Side-chain changes in a nanobody directed at a DUF3293 protein

The surface covered by the nanobody lay on a DUF3293 domain-containing protein from Nevskiaceae. It comprised the extended amino-terminal segment, the helix that follows it, and a polar loop from the middle of the chain. CDR2 reached all three, with framework residues beside the terminus and CDR1 and CDR3 beside the loop. All structures and binding effects here were inferred by computation, not observed.

Target sequence: MNIKIDRQKLEEAYNNTDYRVLLPRNALTLRIGEYDAAAESSLFKHCDIQESWAIITPCNPNSEKTDDDANLAALTRLRQELEVVGLRYFTAINQSPDGEWPEHGYLVADPEPAKAKALGRRYRQNAFVSGTKGEAPKLIWLL

Starting nanobody sequence: QVQLQESGGGLVQPGGSLRLSCAASGTPLSRDSPGWYRQAPGKERELVASIRLFGIIAYAESVEGRFTISRDNVKNTLYLQMNSLKPEDTAMYYCRDTLTDSWGQGTQVTVSS

Residues were numbered sequentially along each chain, not by an antibody scheme. Each round altered the best design so far, called the incumbent, and was judged against it.

The first round put asparagine in place of Asp32, a CDR1 residue that lay against target Lys65 and shared a backbone hydrogen bond with it. On this change, predicted binding improved greatly, and the variant became the incumbent. Asn32 only grazed Lys65, but neighbouring Ser33 now bonded to that lysine's backbone and rested against target Glu64 and Lys65. Removing a negative charge near Glu64 may have let CDR1 settle more favourably.

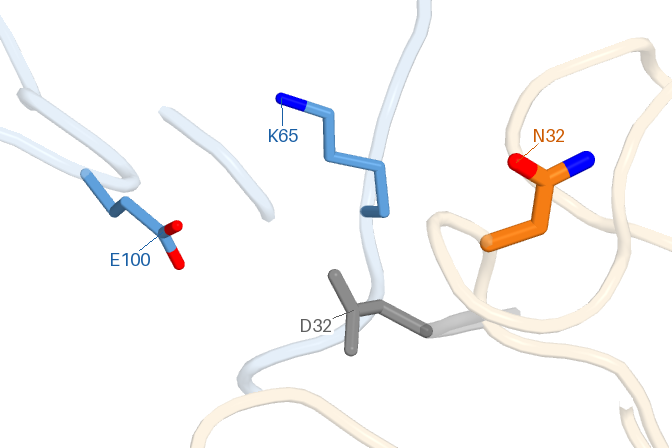
Asparagine (orange, new) in place of Asp32 (gray, old), with target Lys65 and Glu100 in blue. Only one of the repeated predictions is pictured each time, with dashes for its possible hydrogen bonds; the text counts only contacts that most of the models share.

Next came aspartate in place of Ser50, a CDR2 residue in marginal contact with target Glu64. In simulations of the complex, this variant bound far less favourably than the incumbent and was dropped. It could not be placed reliably on the target, so repulsion between the aspartate and Glu64 remained a conjecture.

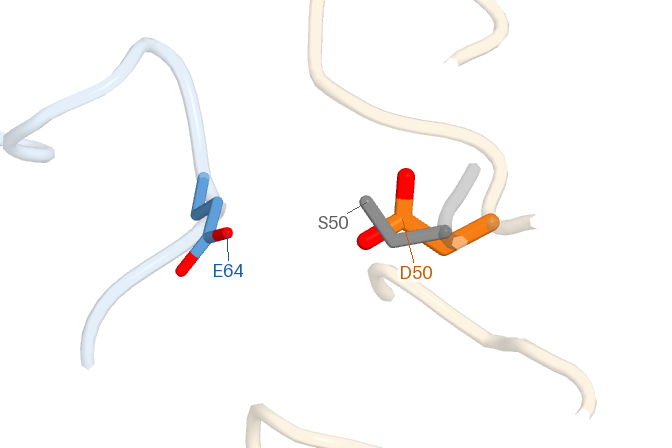
Aspartate in place of Ser50, with target Glu64.

The third round combined valine in place of Ile56 with threonine in place of Ile57, both in CDR2. Ile56 had rested on target Ile5, Lys9 and Leu10, while Ile57 skimmed Lys4, Ile5 and Asp6. The predicted binding call was a gain, and both changes were kept. Val56 preserved the old contacts and added Asp6, with which Thr57 formed a backbone hydrogen bond. Better pairing of the two backbones was a plausible cause, though neither change was tested alone.

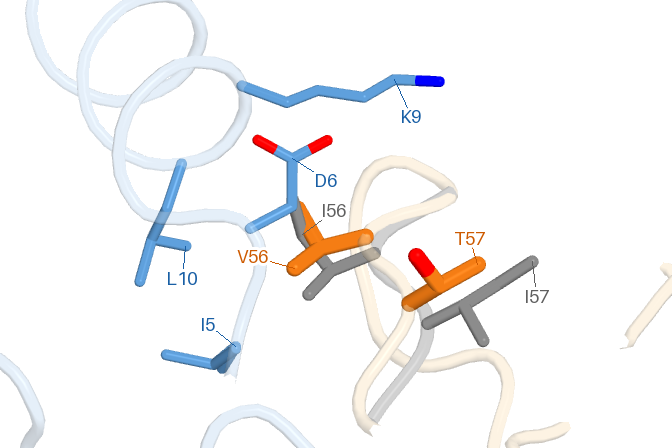
Valine and threonine in place of Ile56 and Ile57, with target Ile5, Asp6, Lys9 and Leu10.

In CDR3, tyrosine was tried in place of Thr98, which hydrogen-bonded to the backbone of target Lys65. The computed estimate was that this weakened binding, so threonine stayed. Tyr98 lay against target Glu64 without that bond, and its ring may have been too bulky beside the loop.

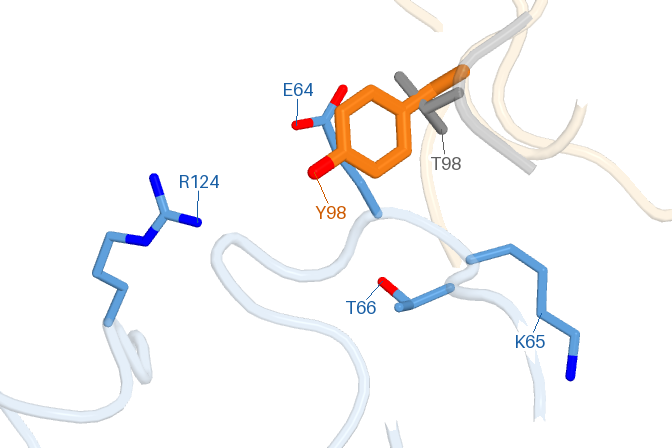
Tyrosine in place of Thr98, with target Glu64, Lys65, Thr66 and Arg124.

The fifth round put tryptophan in place of Tyr59, a CDR2 residue whose backbone paired with that of target Lys4. Modelling suggested that the binder gained affinity, and the change was carried forward. Trp59 kept the pairing and spread over target Lys4, Ile5 and Asp6, while the binder's own Glu64 ceased to pack against Lys4. The larger ring probably covered this segment more fully.

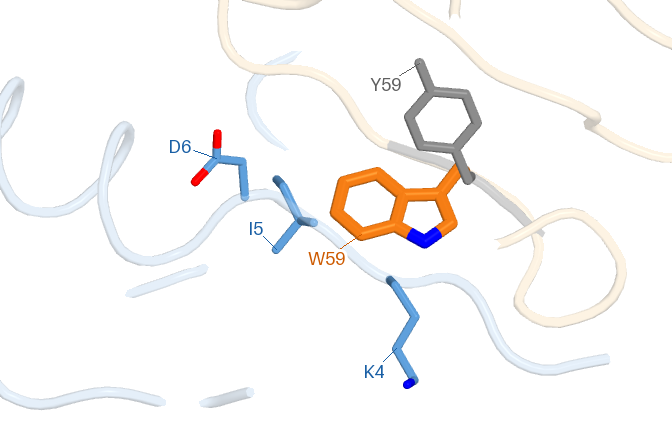
Tryptophan in place of Tyr59, with target Lys4, Ile5 and Asp6.

Glutamine was then tried in place of Arg52 in CDR2. The arginine bonded to the backbone of target Asn62, lay along Ser63 and Glu64, and formed a salt bridge with the latter. Predicted binding afterwards was sharply reduced, and the incumbent stood. Gln52 preserved everything but the salt bridge, which pointed to the charge pair as the important feature.

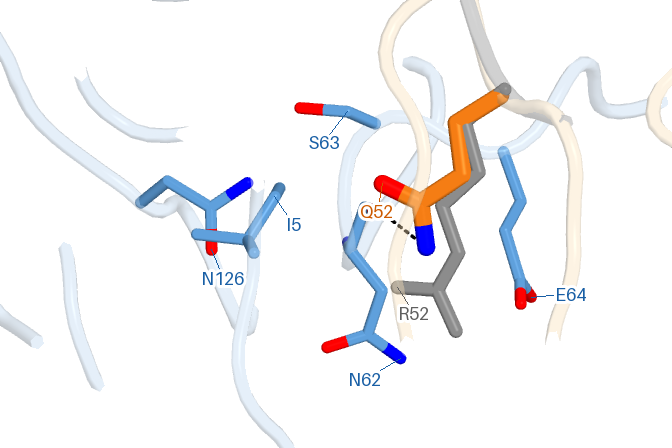
Glutamine in place of Arg52, with target Asn62, Ser63 and Glu64.

The seventh round paired glutamate in place of Ser30, a CDR1 residue with no stable target contact, with asparagine in place of the salt-bridging Arg52. With these changes, modelled binding suffered badly, and neither was kept. Glu30 found no steady partner, Asn52 only brushed target Ser63, and binder Leu53 lost its hold on target Asn60 and Ser63. Binder Arg31 and Phe54 reached target Trp101, apparently without making up for the loosened grip on the loop.

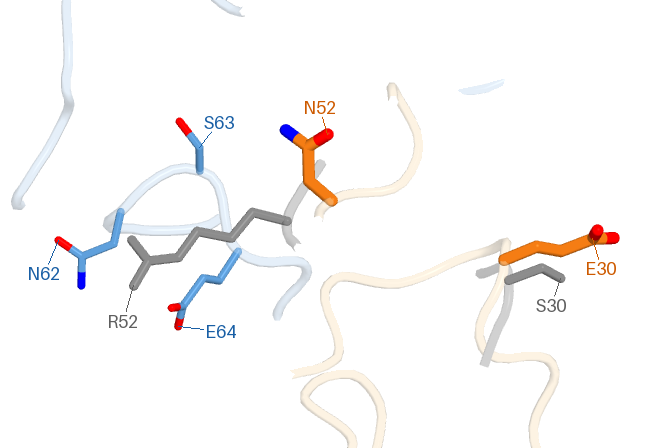
Asparagine in place of Arg52 and glutamate in place of Ser30, with target Asn62, Ser63 and Glu64.

Methionine in place of Arg52 followed, together with isoleucine in place of Arg31, a CDR1 residue by then only grazing target Lys65, Glu100 and Trp101. The simulated variant bound far less favourably than the incumbent and was set aside. Ile31 scarcely met Lys65, and Met52 touched target Ile5, Ser63 and Glu64 without polar bonds. Binder Leu53 gained contact with Glu64, while Val56 and Ala58 lost target Ile5. The missing charge was again a likely factor, although the changes were not separated.

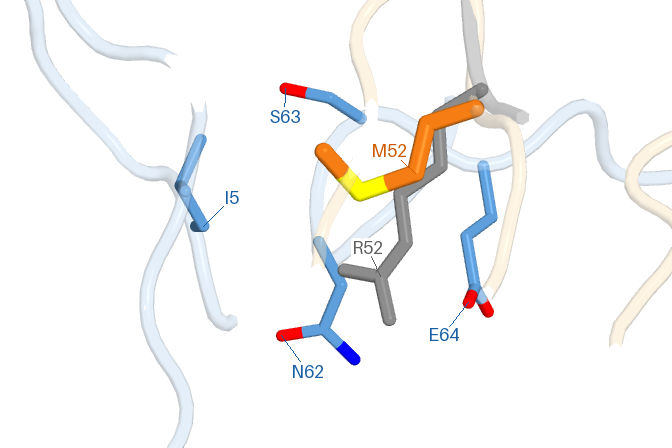
Methionine in place of Arg52, with target Ile5, Asn62, Ser63 and Glu64.

The ninth round put tyrosine in place of Phe54, the CDR2 residue seated on Leu10 and Ala13 of the target helix. The computed call on binding was essentially no change, and phenylalanine remained. Tyr54 made the same contacts, suggesting that its hydroxyl added little.

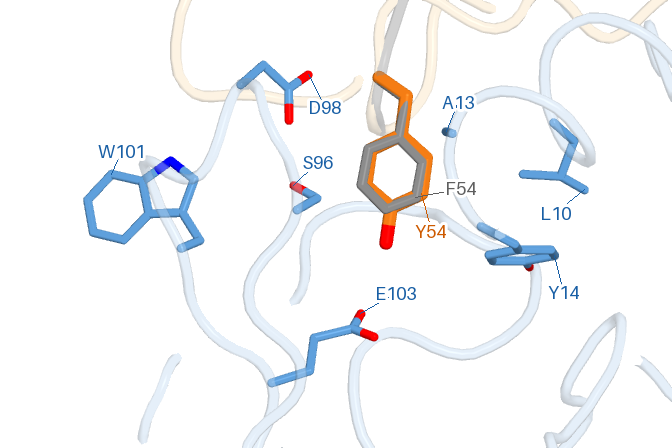
Tyrosine in place of Phe54, with target Leu10, Ala13, Tyr14 and Trp101.

Methionine was next tried in place of Ala58, which sat against target Ile5 from CDR2. The model's best guess was that this weakened binding, and alanine was retained. Met58 reached target Ile3 as well as Ile5, so the contacts alone did not explain the loss. A long side chain may have crowded the paired backbones.

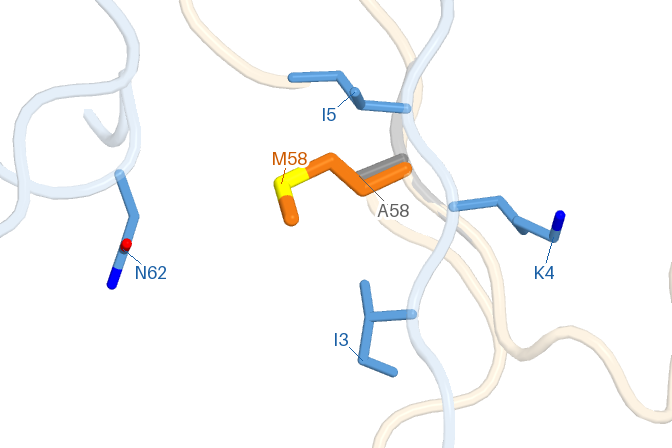
Methionine in place of Ala58, with target Ile3, Lys4, Ile5 and Asn62.

The eleventh round put valine in place of Thr98, which in this comparison only skimmed target Glu64 and Lys65. Modelling suggested that the binder roughly retained its affinity, and the incumbent stood. Val98 leaned on Glu64, and binder Leu99 gained a backbone hydrogen bond with Lys65. The threonine hydroxyl thus seemed dispensable.

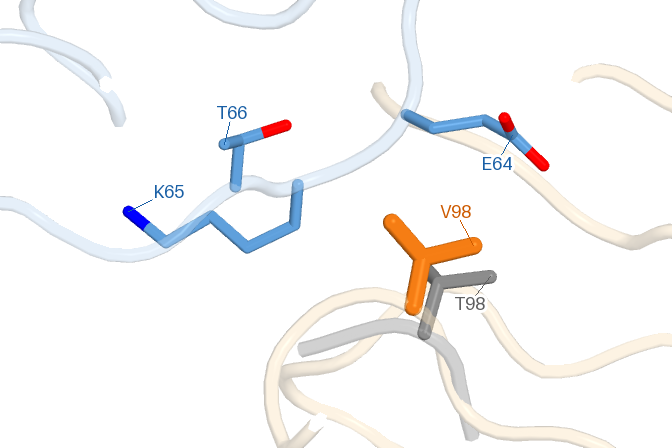
Valine in place of Thr98, with target Glu64, Lys65 and Thr66.

Proline then went in place of Leu99, a CDR3 residue lying across target Lys65, Thr66 and Asp67. Expected binding after this change was about the same, and leucine was kept. Pro99 covered the same residues, so this contact apparently did not require leucine's particular shape.

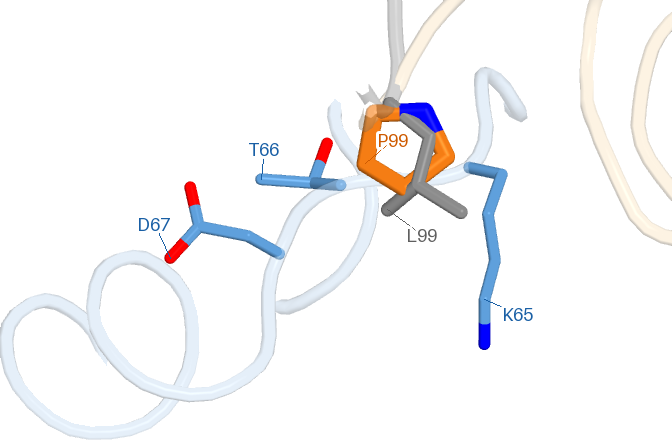
Proline in place of Leu99, with target Lys65, Thr66 and Asp67.

The thirteenth round put tryptophan in place of Phe54, which touched target Leu10 and Ala13, and valine in place of Gly55, whose backbone bonded to target Lys9. For this CDR2 pair, predicted binding suffered greatly, and both were discarded. Trp54 additionally reached target Tyr14 and Trp101, but Val55 lost the bond and hardly met Lys9. Valine may have resisted a backbone shape open to glycine, though the larger ring could also have contributed.

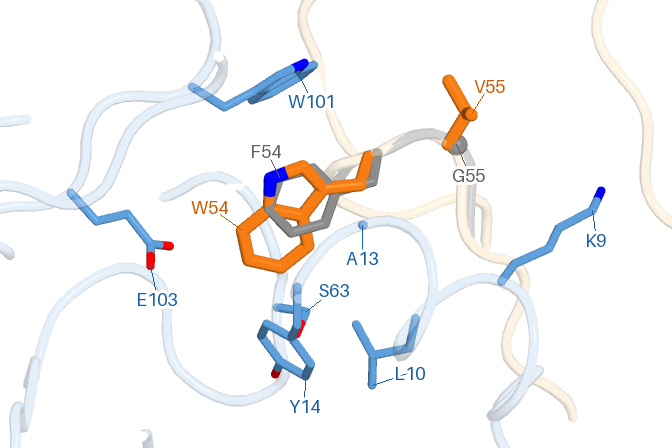
Tryptophan and valine in place of Phe54 and Gly55, with target Lys9, Leu10, Ala13, Tyr14 and Trp101.

Proline in place of Thr57 was then combined with tyrosine in place of Trp59. Thr57 paired with the backbone of target Asp6, and Trp59 covered Lys4 through Asp6. In simulation the variant bound far less favourably than the incumbent, which stayed. Both positions kept their backbone bonds, and Pro57 pressed on Asp6, but the tryptophan's packing vanished, as did the bond from binder Gly55 to target Lys9. These losses probably outweighed new contacts made by binder Arg31, Arg52 and Glu64.

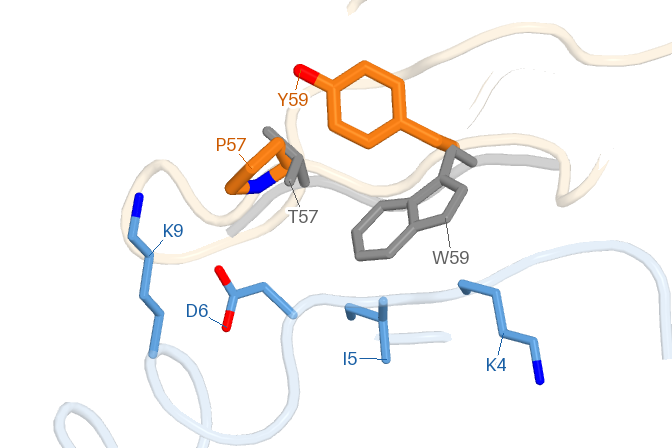
Tyrosine in place of Trp59 and proline in place of Thr57, with target Lys4, Ile5, Asp6 and Lys9.

The fifteenth round put alanine in place of Thr98, again in light contact with target Glu64 and Lys65. The predicted binding call was no appreciable change, so threonine remained. Ala98 rested on Glu64, as valine and tyrosine had, supporting the inference that tyrosine's difficulty was its size.

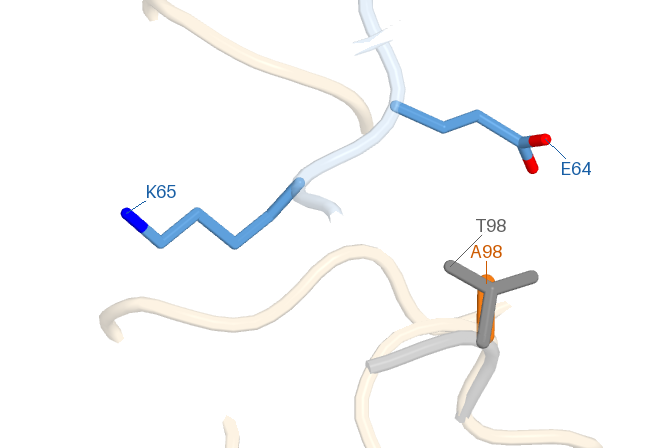
Alanine in place of Thr98, with target Glu64 and Lys65.

Phenylalanine was tried in place of Leu53, a CDR2 residue nestled against target Asn60, Ser63 and Lys65, with a backbone bond to Ser63. The computed expectation was weaker binding, and the change was dropped. Phe53 kept all these contacts and added target Trp101 and Glu103, leaving no obvious cause, although the ring may have fitted poorly beside the glutamate.

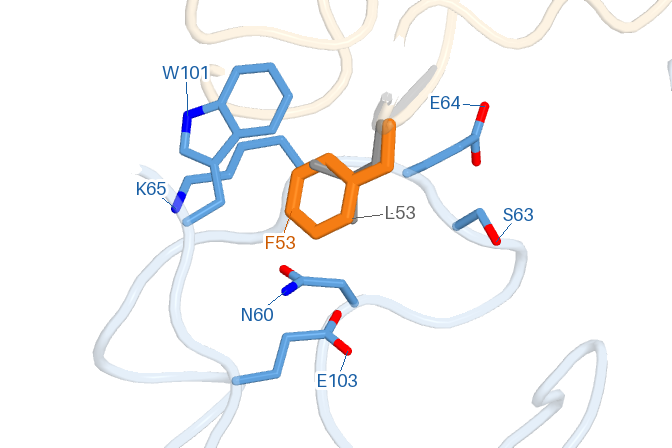
Phenylalanine in place of Leu53, with target Asn60, Ser63, Lys65, Trp101 and Glu103.

The seventeenth round put lysine in place of Leu53, on the target loop, and tyrosine in place of Trp59, on the amino-terminal segment. Modelling suggested that the binder lost much affinity, and neither change was adopted. Lys53 held target Ser63 and formed a salt bridge with Glu103 but left Asn60 and Lys65, while Tyr59 kept only its backbone bond. Lost packing at both sites may have outweighed the bridge and new contacts from binder Phe54, Glu64 and Leu99.

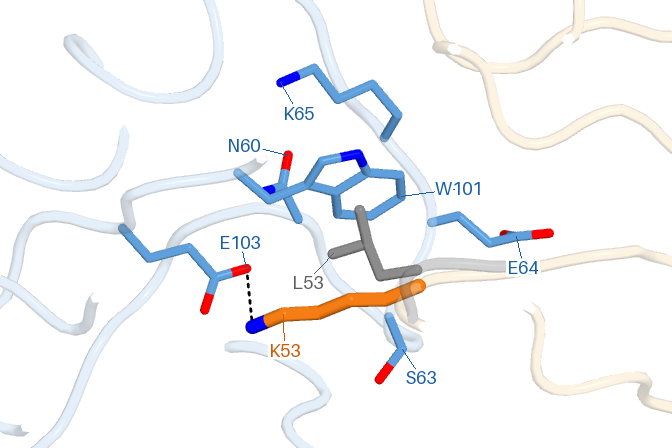
Lysine in place of Leu53, with target Asn60, Ser63, Lys65 and Glu103.

The best design overall was the incumbent from the fifth round, carrying Asn32, Val56, Thr57 and Trp59. Its interface was confidently modelled, and it was predicted to bind far better than the starting nanobody.

Final nanobody sequence: QVQLQESGGGLVQPGGSLRLSCAASGTPLSRNSPGWYRQAPGKERELVASIRLFGVTAWAESVEGRFTISRDNVKNTLYLQMNSLKPEDTAMYYCRDTLTDSWGQGTQVTVSS

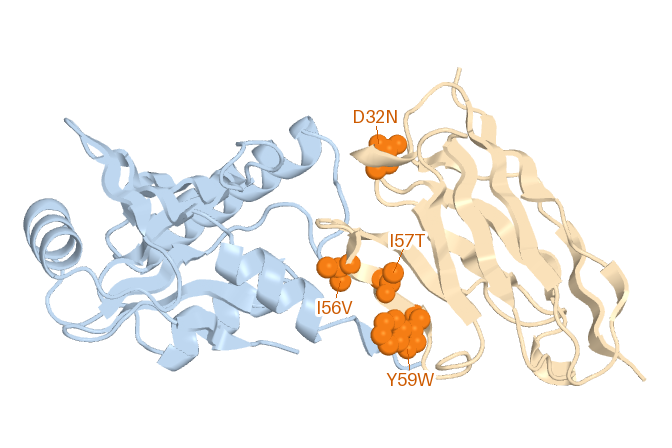
The whole final complex, with the target pale blue, the binder pale orange and the changed side chains as orange spheres.

Taken together, the predictions favoured a binder whose CDR2 carried the interface. Along the target's amino-terminal segment they favoured backbone pairing, with Val56 and Thr57 together, a small residue at 58 and tryptophan at 59, flanked by the untested framework contacts of Glu46, Leu47, Glu61 and Glu64. Against the helix they favoured phenylalanine or tyrosine at 54, beside Gly55. At the polar loop they favoured positively charged Arg52 facing target Glu64, leucine at 53 and neutral asparagine at 32, while accepting small side chains at 98 and leucine or proline at 99. They disfavoured aspartate at 32 or 50, uncharged replacements for Arg52, and extra bulk at 53, 58 or 98, even where the larger side chain touched more of the target.